Researcher: This site on the DUF7668 domain-containing protein from an unclassified Pseudoxanthomonas mixes greasy strand residues with acidic side chains. How does a minibinder cover the first without stranding the charges of the second?

The target is: MTQPDDIVPVQRNEDREQVVPSAWRPTIAAIVAAFRDGDFALERGIADVSLRASIDGAWLSDNVAAYGGTLDTLPPETWWTSVYVWMGEWWEVLVDLFTVEEGRSDLVLFLRVRERASKYEFEVTSLHVP

The starting binder is: MSDLVKYLNLVARVHQRKRANATDAKKVAESFVKNLGPFKVVSDDDADEYEEGDYVYKRADVFDPESGESAELHYRYRKDNKGAPEYEFRDPQ

Modeller: Every structure and binding verdict here comes from a computed model, with nothing measured. Each variant is compared with the template, the best design so far.

Researcher: Take R17Y with R19A, in the binder's first helix. Arg17 forms a salt bridge with target Asp96, close to target Arg104, and Arg19 forms one with target Asp106.

Modeller: Computed binding goes down sharply, and no reliable pose emerges. Removing two positive charges opposite the aspartates is the likely cause, though their effects cannot be separated.

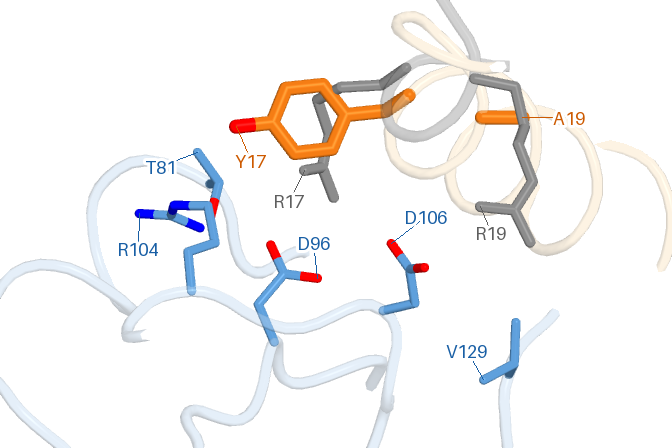
R17Y and R19A overlaid on the template's pose near target Asp96, Arg104 and Asp106, with old side chains gray, new ones orange and target residues blue. The close-ups each come from a single predicted structure, whose polar contacts are dashed; the discussion ignores those that don't recur across predictions.

Researcher: What about V11A? Binder Val11 only grazes target Leu94, Phe110 and Pro130.

Modeller: It underperforms in silico. Ala11 grazes the same residues, so the contacts explain little; perhaps a methyl group covers this nonpolar patch less well.

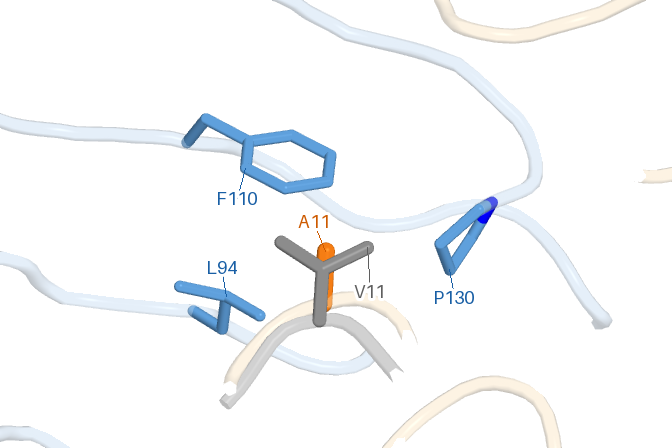
V11A beside target Leu94, Phe110 and Pro130.

Researcher: And L10M with P38K? Leu10 rests against target Glu17, Val85 and Leu94, while Pro38, in the binder's second helix, has no lasting contact.

Modeller: Computed binding goes up greatly, making this the template. Met10 keeps those partners and adds target Val83, Tyr84 and Glu92, while Lys38 sits near the similarly charged target Arg52. Flexible methionine may fit the strands better, and removing proline may steady the helix, but neither can take sole credit.

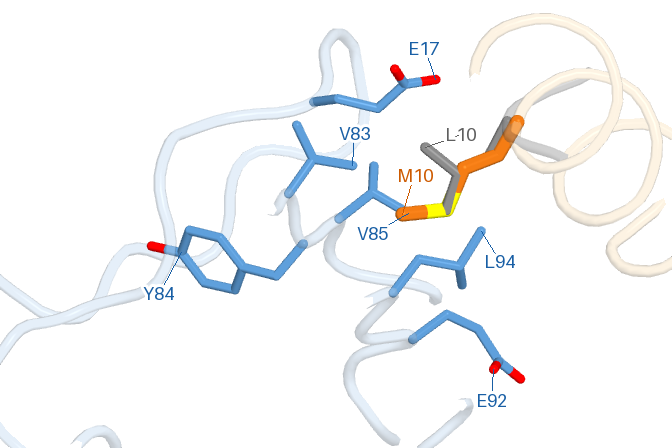
L10M among target Glu17, Val83, Tyr84, Val85, Glu92 and Leu94.

Researcher: How does M10I with H15I fare? Met10 spans that patch, and binder His15 lies against target Pro130, hydrogen-bonding to its backbone.

Modeller: It underperforms badly in silico. The pose shifts, Ile10 retains only target Val85, and Ile15 touches Pro130 without the hydrogen bond. Either loss could be responsible.

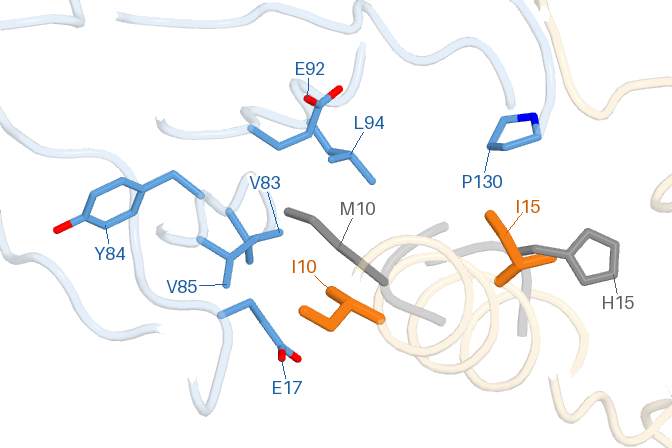
M10I and H15I with target Val83, Val85, Leu94 and Pro130.

Researcher: In the second helix, Asn35 touches target Val129 and hydrogen-bonds to its backbone. What does N35F do?

Modeller: Computed binding goes down. Phe35 meets target Phe110, His128 and Pro130 instead, which apparently does not repay the lost hydrogen bond.

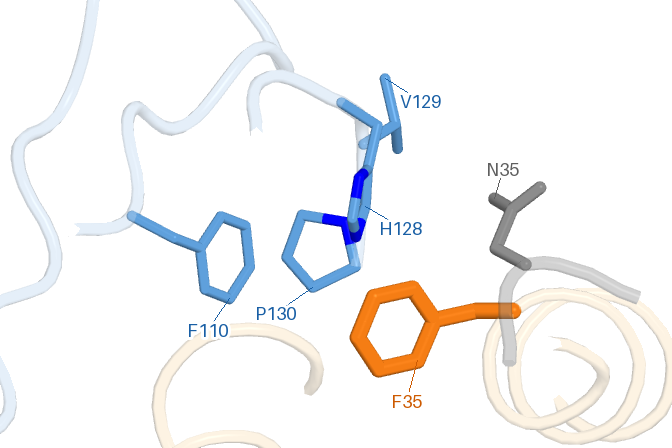
N35F near target Phe110, His128, Val129 and Pro130.

Researcher: Consider R17K with K18L. Both original residues pair with target Asp96. Lys18 also hydrogen-bonds to the backbone of target Ser105 and touches target Asp106 and Val108.

Modeller: Computed binding goes down steeply, with no dependable pose. Lys17 preserves a charge, so I suspect Leu18, which can form neither polar interaction, but the pair does not isolate it.

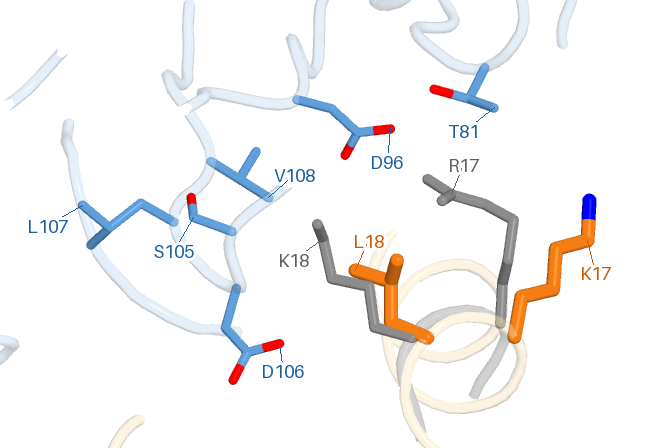
R17K and K18L overlaid on the template's pose near target Asp96, Ser105 and Asp106.

Researcher: What of D3E with V11I? Binder Asp3 leans on target Met87, and Val11 skims its nonpolar patch.

Modeller: The variant underperforms in silico. Glu3 adds target Trp90, and Ile11 settles against target Phe110 and Pro130, while binder Lys6 loses target Val85. These contacts offer no clear explanation.

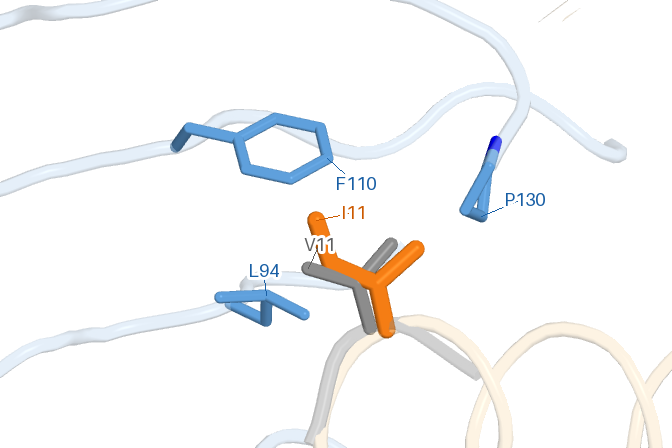
V11I beside target Leu94, Phe110 and Pro130.

Researcher: And K6M with Y7R? Lys6 hydrogen-bonds to the target backbone at Glu14 and Trp86 and touches Glu14, Val85 and Met87. Tyr7 lies against target Glu92 and Phe110.

Modeller: Computed binding goes down. Met6 keeps only Met87. Arg7 touches Met87 and Glu92 but leaves Phe110 and approaches target Arg112. Lost hydrogen bonds and charge repulsion may both contribute.

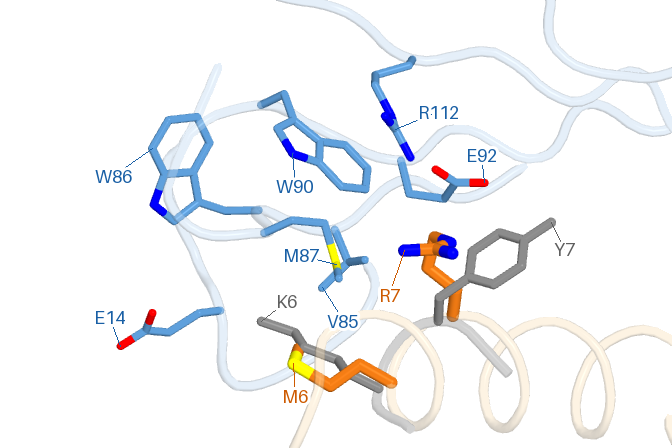
K6M and Y7R near target Glu14, Trp86, Met87, Glu92 and Arg112.

Researcher: Glu66, in a binder loop, has a salt bridge to target Arg52 and a hydrogen bond to target Ser54. What happens with E66R?

Modeller: It underperforms in silico. Arg66 finds no stable partner, probably because the reversed charge no longer complements Arg52.

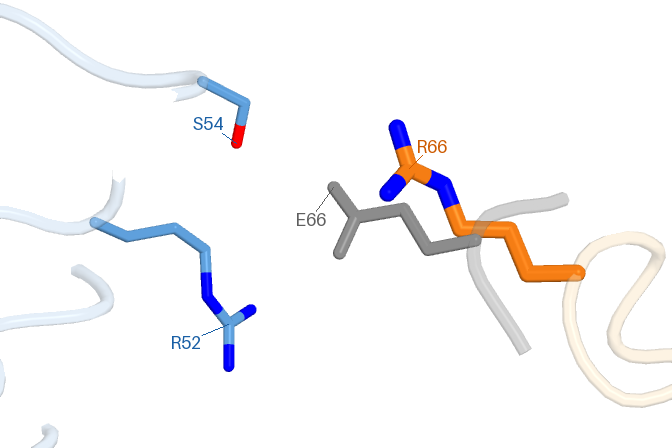
E66R with target Arg52 and Ser54.

Researcher: What about Y7F, where the binder's tyrosine meets target Glu92 and Phe110?

Modeller: It outperforms the template in silico and replaces it. Phe7 keeps both contacts, while binder Asp3 gains target Trp90 and binder Val11 closes on target Pro130. Without a hydroxyl to desolvate, the ring may let the helix seat more snugly.

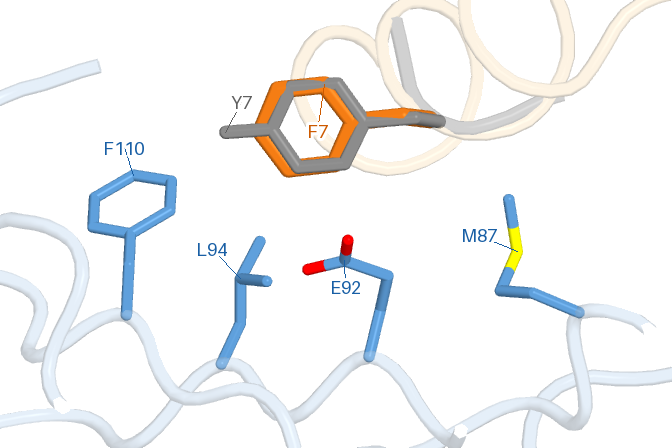
Y7F among target Met87, Glu92, Leu94 and Phe110.

Researcher: Then D3F with V11Y? Asp3 now touches target Met87 and Trp90, and Val11 touches target Pro130.

Modeller: Computed binding is essentially unchanged, so the template stays. Phe3 meets target Glu14, Met87 and Gly88. Tyr11 touches target Phe110 and Pro130 and hydrogen-bonds to target His128. Binder Lys6 gains a salt bridge to target Asp15 but loses both backbone hydrogen bonds, so gains and losses may cancel.

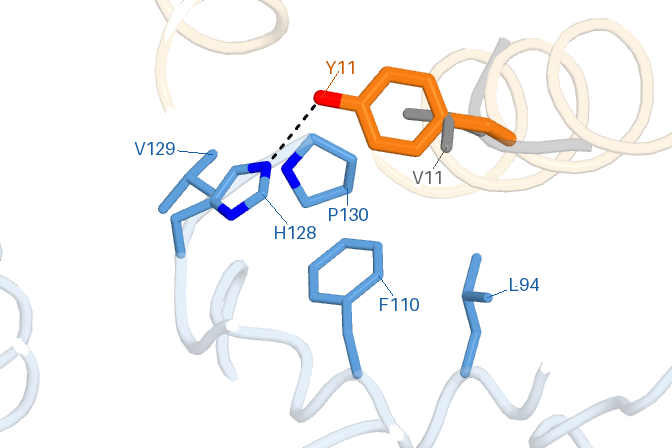
V11Y near target Phe110, His128 and Pro130.

Researcher: How about F7D, replacing the ring against target Glu92 and Phe110?

Modeller: It underperforms severely in silico and yields no trustworthy pose. Aspartate presumably gives up nonpolar packing while bringing a negative charge beside Glu92.

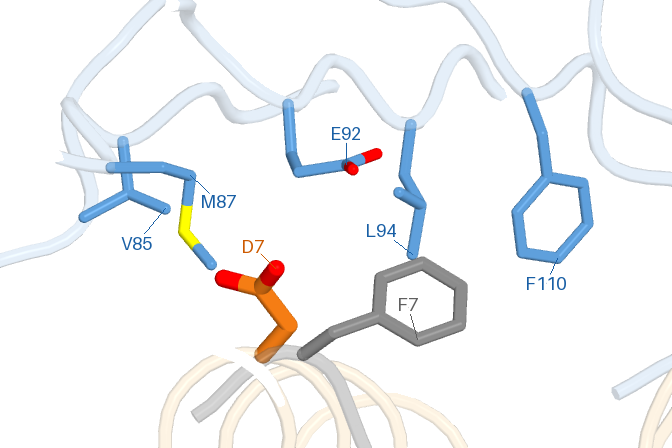
F7D overlaid on the template's pose near target Glu92, Leu94 and Phe110.

Researcher: And D3Q with M10R? Asp3 sits on target Met87 and Trp90, and Met10 on the strand patch around target Val85 and Leu94.

Modeller: Computed binding goes down a long way. Gln3 keeps its partners and adds a hydrogen bond to the Met87 backbone. Arg10 turns toward target Asp15 and Arg16, keeping only Val85 of its old contacts. The likelier culprit is arginine, whose charge is ill suited to a largely greasy patch.

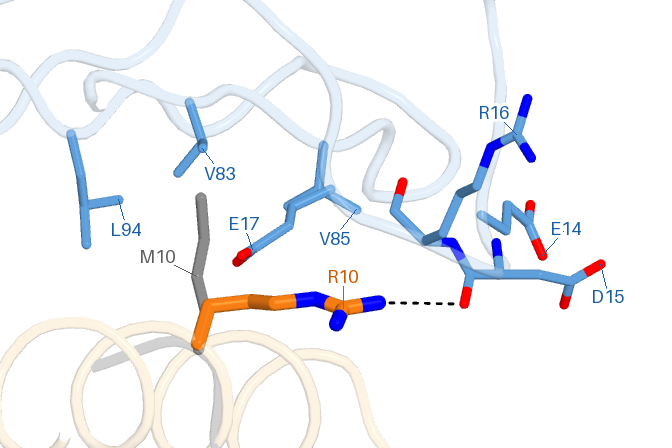
M10R near target Asp15, Arg16, Val85 and Leu94.

Researcher: What does K18R do? Lys18 engages target Asp96, Ser105 and Asp106.

Modeller: It underperforms by a wide margin in silico. Yet Arg18 keeps those interactions and adds a hydrogen bond to the Asp106 backbone, so the contacts do not explain it. The bulkier guanidinium group may fit poorly.

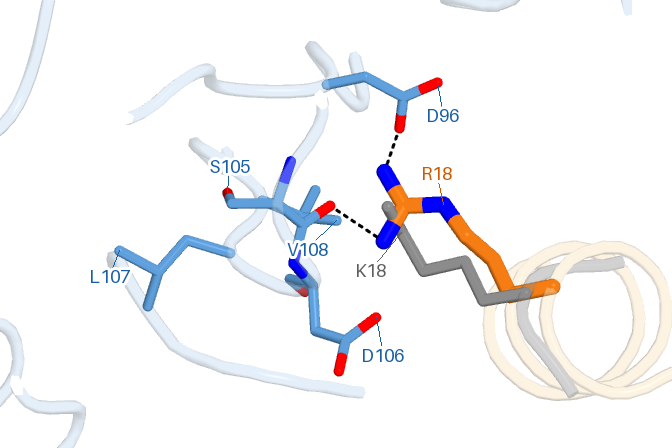
K18R with target Asp96, Ser105 and Asp106.

Researcher: And K18Y, starting from the same lysine contacts?

Modeller: Computed binding again goes down sharply. Tyr18 hydrogen-bonds to target Asp96 and touches target Arg104, but the salt bridge and the Ser105 bond are gone. Taken together, the variants here suggest a need for a slim, positive side chain.

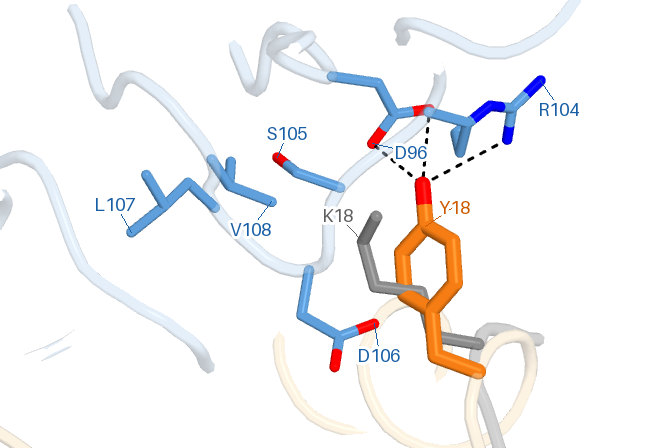
K18Y with target Asp96, Arg104 and Ser105.

Researcher: Consider D3E with M10V. Asp3 contacts target Met87 and Trp90, while Met10 reaches from target Glu17 across the strands.

Modeller: Computed binding holds about level, and the template stays. Glu3 keeps both partners, Val10 touches only target Glu17 and Leu94, and binder Lys18 gains target Val108. Methionine's broad reach thus seems dispensable here, a caution against attributing the earlier paired outcomes to position 10 alone.

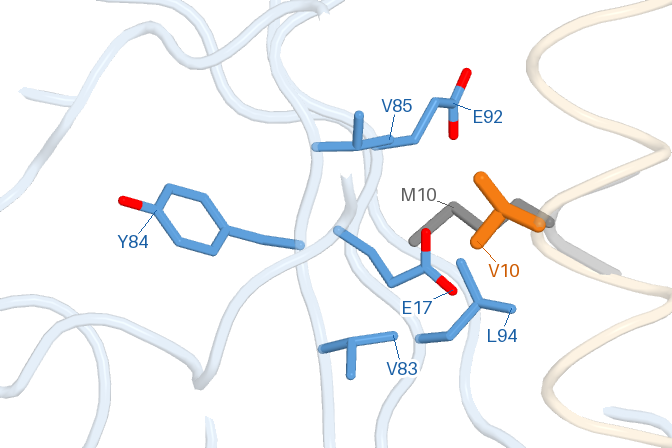
M10V among target Glu17, Val83, Val85 and Leu94.

Researcher: What about F39T? Phe39, in the binder's second helix, has no consistent target contact.

Modeller: It outperforms in silico and becomes the template. Thr39 only brushes target Trp59, Ser126 and His128, but binder Lys38 now hydrogen-bonds to target Asn63, and binder Lys18 touches target Val108. The benefit may be indirect, with a smaller residue letting its neighbours settle.

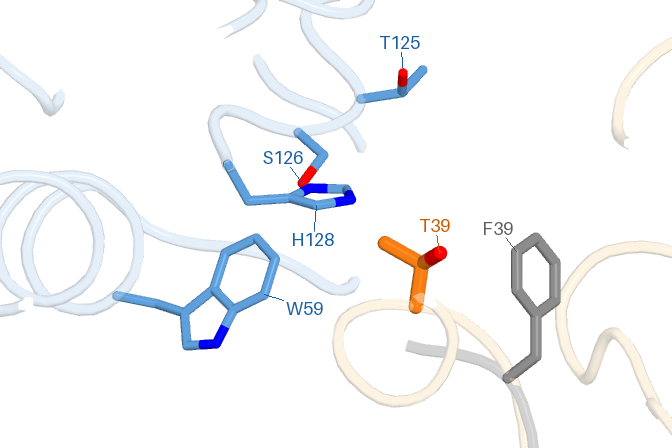
F39T near target Trp59, Ser126 and His128, with the old binder overlaid on the new pose.

Researcher: Which design is best overall?

Modeller: The one carrying Y7F, L10M, P38K and F39T. It far outperforms the start in silico, with a confidently predicted interface.

Its sequence is: MSDLVKFLNMVARVHQRKRANATDAKKVAESFVKNLGKTKVVSDDDADEYEEGDYVYKRADVFDPESGESAELHYRYRKDNKGAPEYEFRDPQ

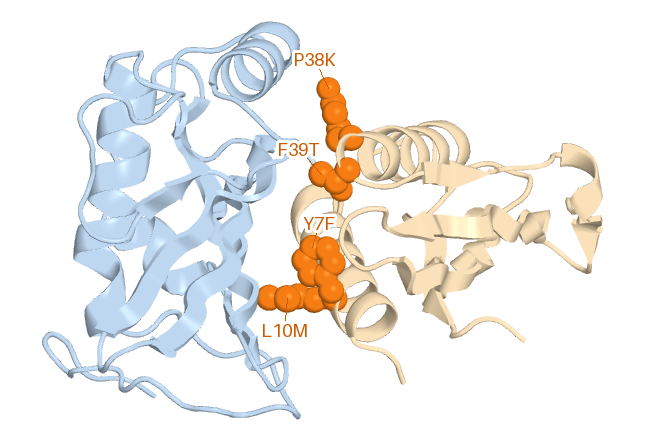
The final complex, with the target pale blue, the binder pale orange and side chains that differ from the start as orange spheres.

Researcher: So what does this target want from a binder?

Modeller: The predictions favor a first helix that is nonpolar against the strands and positive against the acids. On the binder, Phe7, Met10, Val11 and Val14 cover the surface around target Val85, Leu94, Phe110 and Pro130, with some latitude at positions 10 and 11 in paired substitutions. Binder Arg13 pairs with target Glu17, and binder Arg17, Lys18 and Arg19 meet target Asp96 and Asp106, with lysine specifically preferred at 18.

They also favor hydrogen bonds to the target backbone from binder Lys6, His15 and Asn35, an acid at 66, and lysine at 38 beside a small threonine at 39. Avoid charge at 7 and probably 10, shrinking 11 to alanine, stripping the positive cluster, or trading backbone hydrogen bonds for nonpolar bulk. Extra contacts alone do not ensure better predicted binding.